# Substitutions in a minibinder against a Eubacteriales CheC-like protein

Target, a CheC-like protein domain-containing protein from Eubacteriales (possibly a single domain): MNFECDKLNVFREISNIGSGNASTSLGMMLNEIVDIGIPKSDLISFSDITNSYDSPEELVVGTVLQLSGDMEGFILVIMKLDSAINLLSKVTGNNLEFDKEDYDLVRKELSSIGEICNILCGTYLTAISDMTSLSIDPSIPYFSVDMVRAIMNLPISLYGPVSDSILCIETDFFTTDNNIEGKYYFIPKVESCEKLLSSLGFAC

Starting 69-residue binder: MSRIDQVGANLLKILEMQFGGASEYTVESAEEAKELFSELAARSKDSWQKRQYRRFVELLEKLERLAER

Here is the predicted structure of the unmutated complex.
Amino acid sequence: MNFECDKLNVFREISNIGSGNASTSLGMMLNEIVDIGIPKSDLISFSDITNSYDSPEELVVGTVLQLSGDMEGFILVIMKLDSAINLLSKVTGNNLEFDKEDYDLVRKELSSIGEICNILCGTYLTAISDMTSLSIDPSIPYFSVDMVRAIMNLPISLYGPVSDSILCIETDFFTTDNNIEGKYYFIPKVESCEKLLSSLGFAC
Amino acid sequence: MSRIDQVGANLLKILEMQFGGASEYTVESAEEAKELFSELAARSKDSWQKRQYRRFVELLEKLERLAER
Repeated sequence: MNFECDKLNVFREISNIGSGNASTSLGMMLNEIVDIGIPKSDLISFSDITNSYDSPEELVVGTVLQLSGDMEGFILVIMKLDSAINLLSKVTGNNLEFDKEDYDLVRKELSSIGEICNILCGTYLTAISDMTSLSIDPSIPYFSVDMVRAIMNLPISLYGPVSDSILCIETDFFTTDNNIEGKYYFIPKVESCEKLLSSLGFAC
Repeated sequence: MSRIDQVGANLLKILEMQFGGASEYTVESAEEAKELFSELAARSKDSWQKRQYRRFVELLEKLERLAER
């Protein structure tokens, strides 16, 4: 029997702990409970990227951290534009309104979401480092307002020449009223997957 | 305590989660939080810690500007 199913469960558990820590820190900032869904793991082929998303032309807010050091990979946080605005309204105590069609203004005024998500990714990363005893350095955050496919193109383009597919673990997060929701993505580089597994006592 | 002051205080708890060593501090305002994080950034030897402290300050400043809308 191939160990592929056992490996996916390990990565789901890593993401569960990372997403749990990230959502705890978001809950502290919101003074609310932030829950997470069950992590979903997929091997995504590059030919399937455009087909695996619902292809909405809807803009989202994305924050991407590249990981280096003892492992390589990405942590991403993606939120719908309305969820990002609701988040900022909650943390400021103001009912914020933006002209969503003024994309330059939106990118400028929502950049604080990138800072919040950088903090979430930091707690996510700390959980991984504590679990694995790996020393992992995050990049500066890359904040953008774009379609999901454009945001995901960064990890896809960097890993594409080496592998036909990438491992992507997706976890939903949401407040009780669902006014603030989004997704965490953990995308370990293929070469780092064995190191992550062995750090947790799994034979490669 | 304003919403942003609460965020400042809770960033201190988040700092403890990320790096440790923050349990001895308390802040009662966003302004106190920014002063503490700036001081910690100046003293930090680790490049990631230093960047995070500076980004905590930057976040609080951005939120303050949004709250003035």

The site was largely helical. Binder helix 1 lay against target Met28, Met29 and Val91, while helix 3 ran from target Pro138, across Ile119 and Glu115, to the loop around Asn94. Binding was never measured, and every structure and effect described here was computed. Each mutant was compared with the working design, the best one up to that point.

## 1. Ile4Leu, Ile14Ala, Gln52Lys

Binder Ile4 contacted target Thr92, Ile14 sat against Ser25, Met28, Met29 and Ile119, and Gln52 hydrogen-bonded to Asn118. The substitutions likely made the binder much looser. No reliable bound arrangement emerged. Removing Ile14's hydrophobic bulk was one plausible cause.

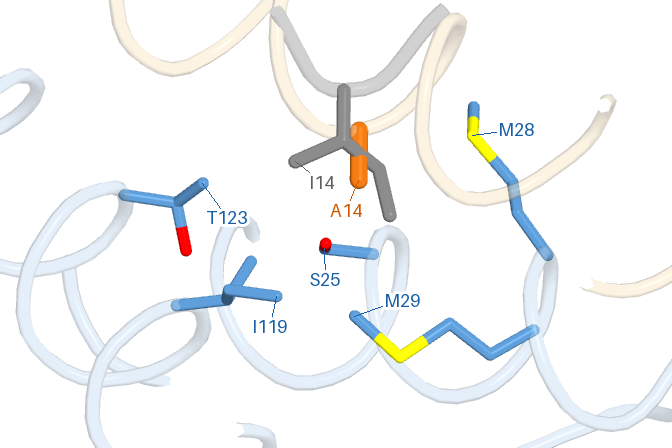
Ile14Ala near target Ser25, Met28, Met29 and Ile119, with the old side chain gray, the new one orange and target residues blue. Only one of the repeated predictions is pictured each time, with dashes for its possible hydrogen bonds; the description keeps to bonds found in a majority of the models.

## 2. Ala9Val, Ser47Arg, Phe56Ile

Binder Phe56 rested on target Ile119, while Ala9 and Ser47 had no lasting contact. These substitutions produced tighter predicted binding and entered the working design. Ile56 still met Ile119, and Val9 and Arg47 remained unengaged. Binder Arg51 gained target Ser139 and Ile140, although helix 1 lost contacts around Ile119. The smaller residue 56 may have let helix 3 settle differently.

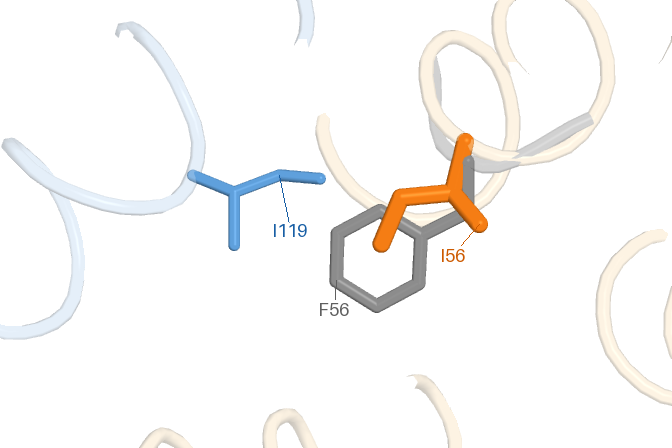
Phe56Ile beside target Ile119.

## 3. Ile4Val, Ser44Thr, Glu58Thr

Binder Ile4 contacted target Thr92, Ser44 had no stable partner, and Glu58 lay near target Glu115. The substitutions yielded a tighter modelled binder and were kept. Val4 grazed Val91 and Thr92, Thr44 stayed clear, and Thr58 brushed Glu115. Relieving repulsion between the glutamates probably helped.

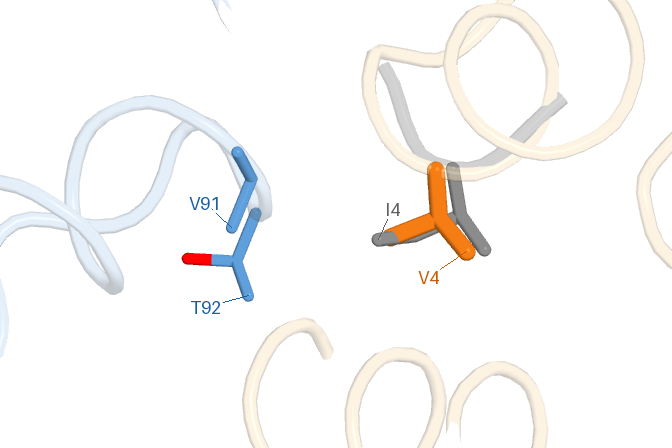
Ile4Val near target Val91 and Thr92.

## 4. Lys62Arg, Arg65Ala, Ala67Glu

Binder Lys62 hydrogen-bonded to target Ser111 and contacted Ser112, Arg65 formed a salt bridge with Glu109, and Ala67 grazed Thr92 and Asn94. With these substitutions, predicted binding went down. Arg62 kept Ser111 and paired with Glu115, Glu67 made a backbone hydrogen bond to Asn94, and Ala65 lost Glu109. The contacts did not clearly explain the decline.

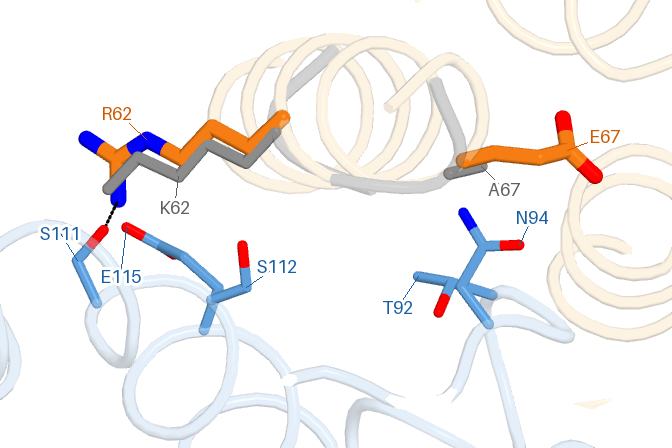
Lys62Arg and Ala67Glu near target Asn94, Ser111 and Glu115.

## 5. Trp48Ser, Arg55Tyr, Leu59Tyr

Binder Trp48 covered target Gly122 and Pro138, Arg55 paired with Glu115 and touched Pro141, and Leu59 lay on Glu115 and Ile116. All told, this mutant was predicted to bind far more weakly. Ser48 scarcely reached Pro138, while Tyr55 added Asn118 and Tyr59 added Met29 and Ile119. The extra contacts apparently could not offset losing a ring at 48 and a salt bridge.

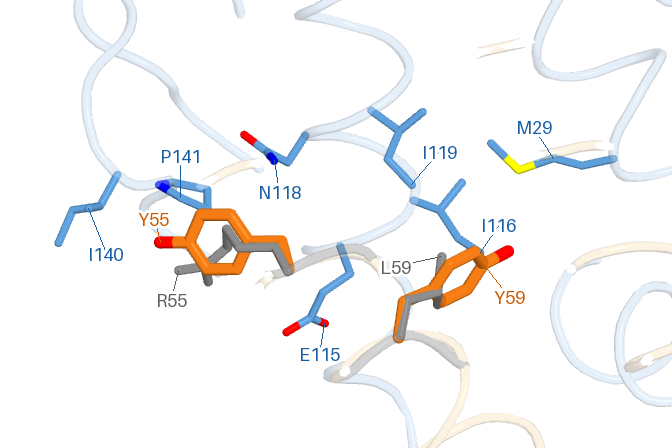
Leu59Tyr and Arg55Tyr around target Glu115, Ile116 and Asn118.

## 6. Lys13Arg, Leu63Asn, Leu66Ile

Binder Lys13 contacted target Met28, Leu63 covered Val91 and Thr92, and Leu66 touched Leu96 and backbone-bonded to Asn94. The substitutions likely loosened binding. Arg13 only skimmed Met28, Ile66 added Leu88 and Thr92, and Asn63 exchanged Val91 for a hydrogen bond to Ser112. A polar amide probably suited the surface at Val91 poorly.

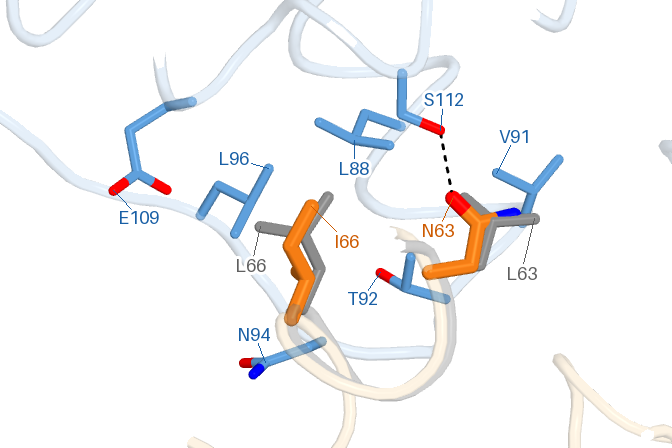
Leu66Ile and Leu63Asn near target Leu88, Val91, Thr92 and Ser112.

## 7. Arg3Asn, Ile56Met, Arg65Asn

Binder Arg3 hydrogen-bonded to the backbone of target Met29, Leu30 and Lys90, Ile56 met Ile119, and Arg65 paired with Glu109. The result was essentially unaltered predicted binding, and the working design stood. Asn3 kept the Lys90 bond, Met56 kept Ile119, and Asn65 lost Glu109. The lost polar contacts, probably solvent-exposed, seemed dispensable.

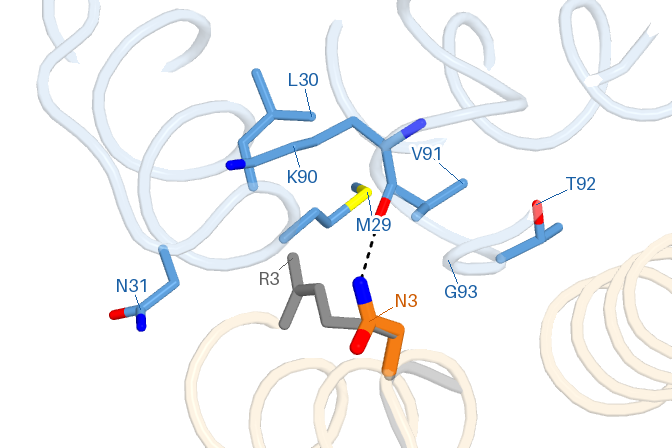
Arg3Asn near target Met29, Leu30 and Lys90.

## 8. Ile14Ser, Trp48Gln, Glu68Tyr

Binder Ile14 sat against target Ser25, Met28 and Met29, Trp48 covered Gly122 and Pro138, and Glu68 brushed Asn94. The substitutions yielded a looser modelled binder. Ser14 bonded to Ser25 but lost Met29, Gln48 left its patch to bond with Ser129, and Tyr68 had no stable partner. Hydrogen bonds appeared to be poor replacements for buried nonpolar surface.

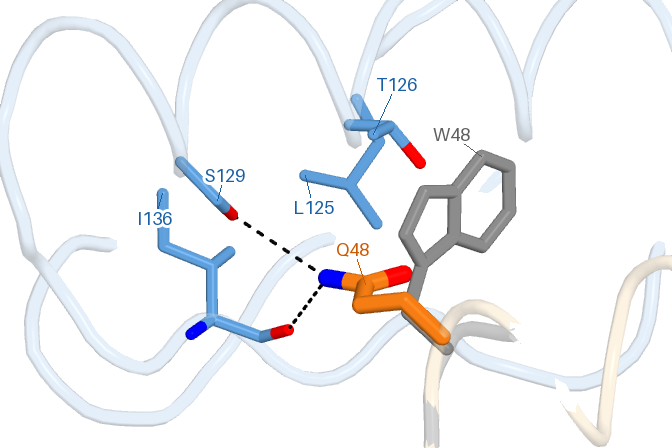
Trp48Gln near target Leu125, Thr126 and Ser129, with the old binder superimposed on the new pose.

## 9. Arg51Thr, Leu59Val, Lys62Leu

Binder Arg51 bonded to the backbone of target Pro138 and Ser139 and touched Ile140. Leu59 lay on Glu115 and Ile116, and Lys62 met Ser111 and Ser112. With these substitutions, predicted binding fell sharply. Thr51 disengaged, Val59 lost Ile116, and Leu62 lost the Ser111 hydrogen bond. The shorter side chains presumably lacked the necessary reach.

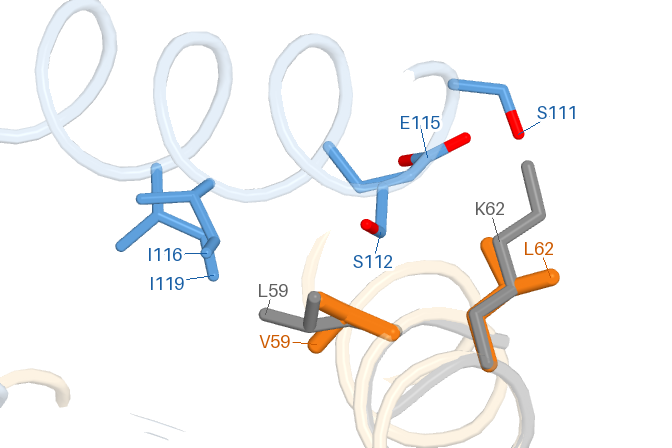
Leu59Val and Lys62Leu near target Ser111, Ser112, Glu115 and Ile116.

## 10. Asn10Leu, Ile14Val, Lys62Glu

Binder Asn10 bonded to the backbone of target Met28, Ile14 met Ser25, Met28 and Met29, and Lys62 bonded to Ser111. Overall, this mutant bound more weakly in the model. Leu10 only grazed Met28, Val14 lost Met29, and Glu62 kept only its Ser112 contact. Valine may have underfilled the methionine patch, and glutamate was probably unwelcome near target Glu115.

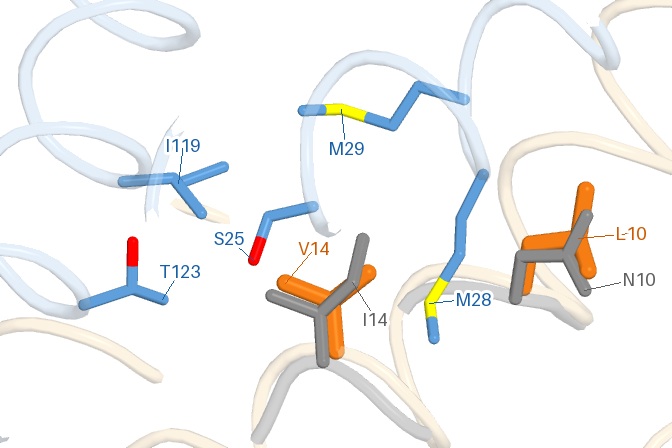
Ile14Val and Asn10Leu beside target Ser25, Met28 and Met29.

## 11. Arg55Glu, Leu59Phe, Leu66Glu

Binder Arg55 paired with target Glu115, Leu59 lay on Glu115 and Ile116, and Leu66 touched Asn94 and Leu96. The substitutions likely made the binder looser. Glu55 disengaged, Phe59 added Ile119, and Glu66 kept the backbone bond to Asn94 but lost Leu96. Target Glu109 and Glu115 may have repelled the new acids.

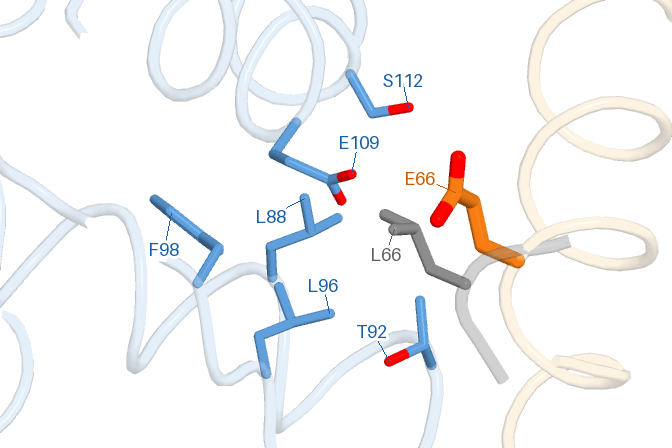
Leu66Glu near target Leu88, Leu96 and Glu109.

## 12. Ala22Leu, Trp48Phe, Arg55Thr

Binder Ala22 had no lasting contact, Trp48 covered target Gly122 and Pro138, and Arg55 met Glu115 and Pro141. These substitutions produced tighter predicted binding and were carried forward. Leu22 stayed clear, Phe48 added Leu125, and Thr55 nestled against Glu115, Asn118 and Ile119, hydrogen-bonding to Asn118. Binder Gln18 gained bonds to target Thr126 and the Gly122 backbone. A closer fit of smaller side chains may have outweighed the lost salt bridge.

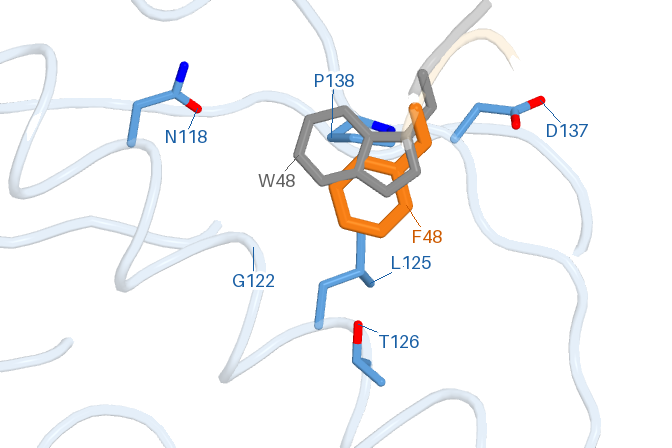
Trp48Phe near target Gly122, Leu125 and Pro138.

## 13. Val4Ala, Ile56Leu, Glu68Asp

Binder Val4 grazed target Val91 and Thr92, Ile56 met Ile119, and Glu68 brushed Asn94. The substitutions yielded a much looser modelled binder. Ala4 disengaged and binder Arg3 lost its bonds to target Met29 and Leu30, while Leu56 and Asp68 kept their partners. These modest changes did not account for so large a drop.

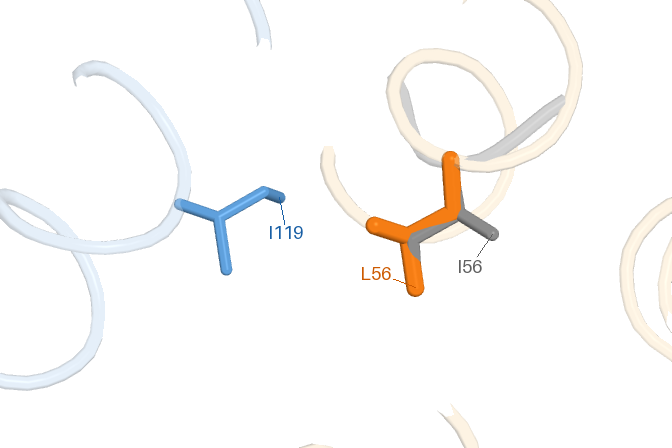
Ile56Leu beside target Ile119.

## 14. Arg3Asn, Gln18Asn, Leu63Lys

Binder Arg3 bonded to the backbone of target Met29, Leu30 and Lys90, Gln18 bonded to Gly122 and Thr126, and Leu63 covered Val91 and Thr92. With these substitutions, predicted binding dropped steeply. Asn3 disengaged, Asn18 reached only Thr123, and Lys63 bonded to the Thr92 backbone but lost Val91. Since mutant 7 tolerated Arg3Asn, the shortened amide at 18 and the charge at 63 were likelier causes.

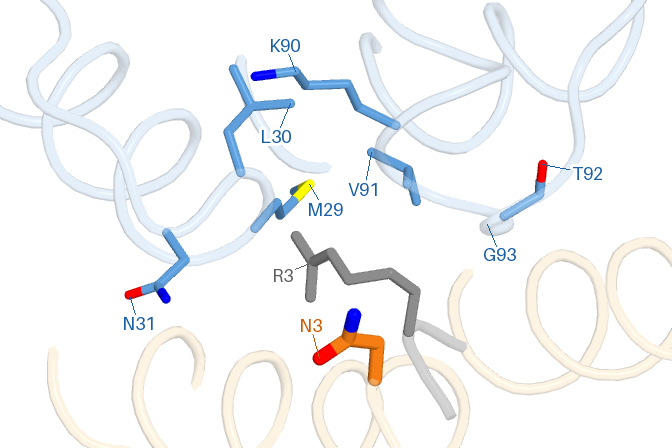
Arg3Asn near target Leu30, Lys90 and Thr92.

## 15. Val4Leu, Thr55Arg, Ile56Phe

Binder Val4 grazed target Val91 and Thr92, Thr55 met Glu115, Asn118 and Ile119, and Ile56 met Ile119. Taken together, the mutant was predicted to bind far more weakly. Leu4 and Phe56 kept their partners, and Arg55 regained the Glu115 salt bridge but left Asn118 and Ile119. Binder Gln18 lost target Thr126, suggesting that the restored bulk at 55 and 56 shifted the helices.

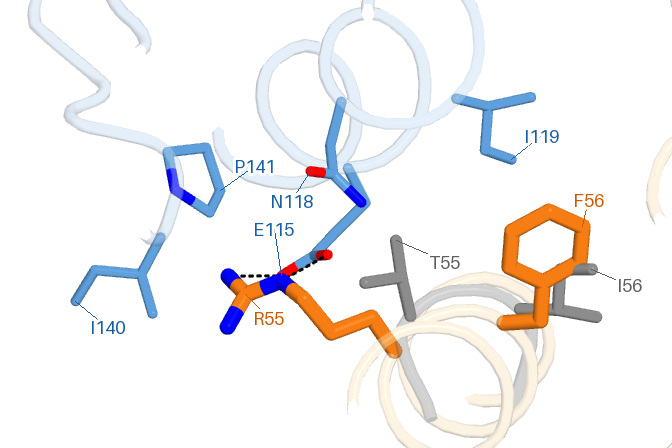
Thr55Arg and Ile56Phe near target Glu115, Asn118 and Ile119.

## 16. Asn10Phe, Lys13Ile, Arg69Tyr

Binder Asn10 and Lys13 contacted target Met28, and Arg69 paired with Glu109 and backbone-bonded to Asn94. The substitutions likely left binding neither tighter nor looser, and were not kept. Phe10 and Ile13 stayed on Met28, though the backbone bond from position 10 disappeared, and Tyr69 traded Glu109 for Leu96 and Phe98. New nonpolar packing may have balanced the lost contacts.

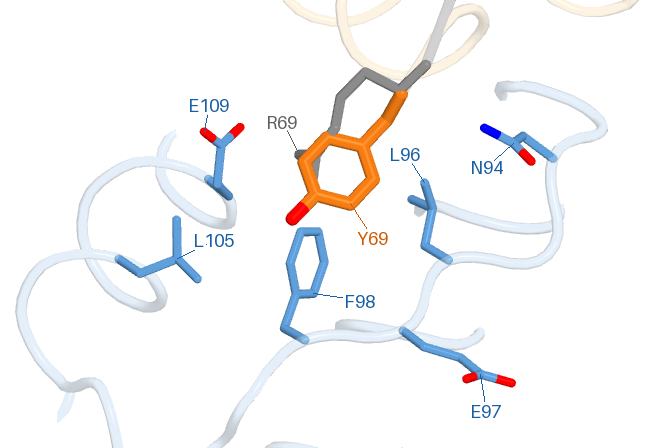
Arg69Tyr near target Leu96, Phe98 and Glu109.

## 17. Arg3Asn, Val7Glu, Glu68Gln

Binder Arg3 bonded to the backbone of target Met29, Leu30 and Lys90, Val7 contacted Val91, and Glu68 brushed Asn94. These substitutions produced little change in predicted binding and were not adopted. Asn3 kept the Lys90 bond, Glu7 met Met29 and Val91, and Gln68 still brushed Asn94. Glutamate's methylene groups may have stood in for valine.

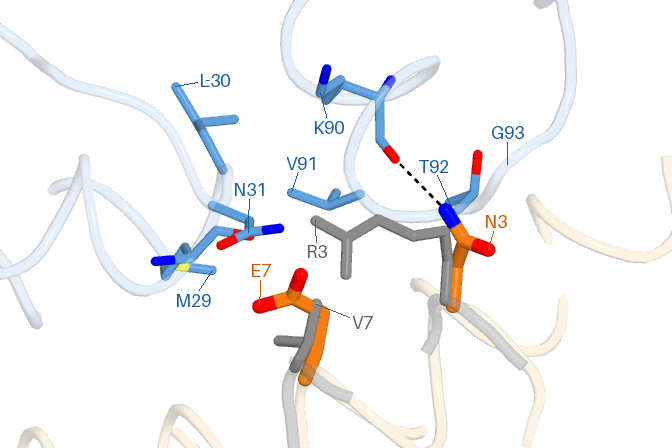
Arg3Asn and Val7Glu near target Met29, Lys90 and Val91.

## Final design and target preferences

Mutant 12 was the best overall, with a confidently modelled interface and far stronger predicted binding than the start. It carried Ile4Val, Ala9Val, Ala22Leu, Ser44Thr, Ser47Arg, Trp48Phe, Arg55Thr, Phe56Ile and Glu58Thr.

Final binder: MSRVDQVGVNLLKILEMQFGGLSEYTVESAEEAKELFSELAARTKDRFQKRQYRTIVTLLEKLERLAER

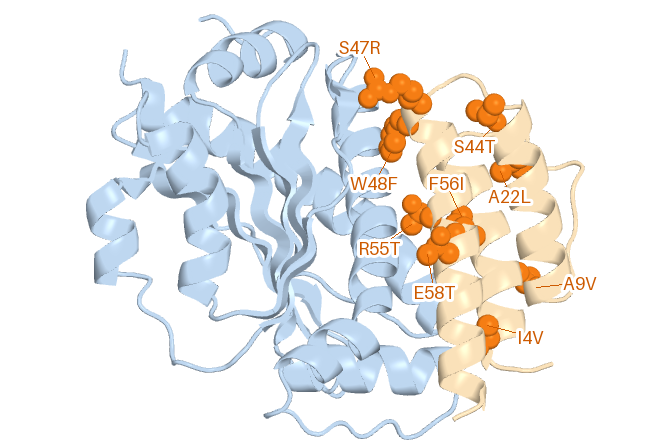
The final complex, with the target pale blue, the binder pale orange and side chains differing from the start as orange spheres.

Because substitutions were never tested singly, the preferences at individual positions remained inferences. The predictions favored nonpolar side chains of matched size: binder Ile14 against target Met28 and Met29, Phe48 over Gly122, Leu125 and Pro138, Ile56 on Ile119, Leu59 on Ile116, and Leu63 on Val91. They also favored long polar side chains, with binder Gln18 reaching target Thr126, Arg51 the Pro138 backbone, and Lys62 both Ser111 and Glu115. Compact residues were preferred elsewhere, namely valine at 4 and threonine at 55 and 58. Binder positions 3, 7, 10, 13, 65 and 69 tolerated some change.

The predictions argued against shrinking residue 14, placing polar residues at 48 or 63, putting aromatic rings at 56 or 59, and bringing acids near target Glu109 and Glu115.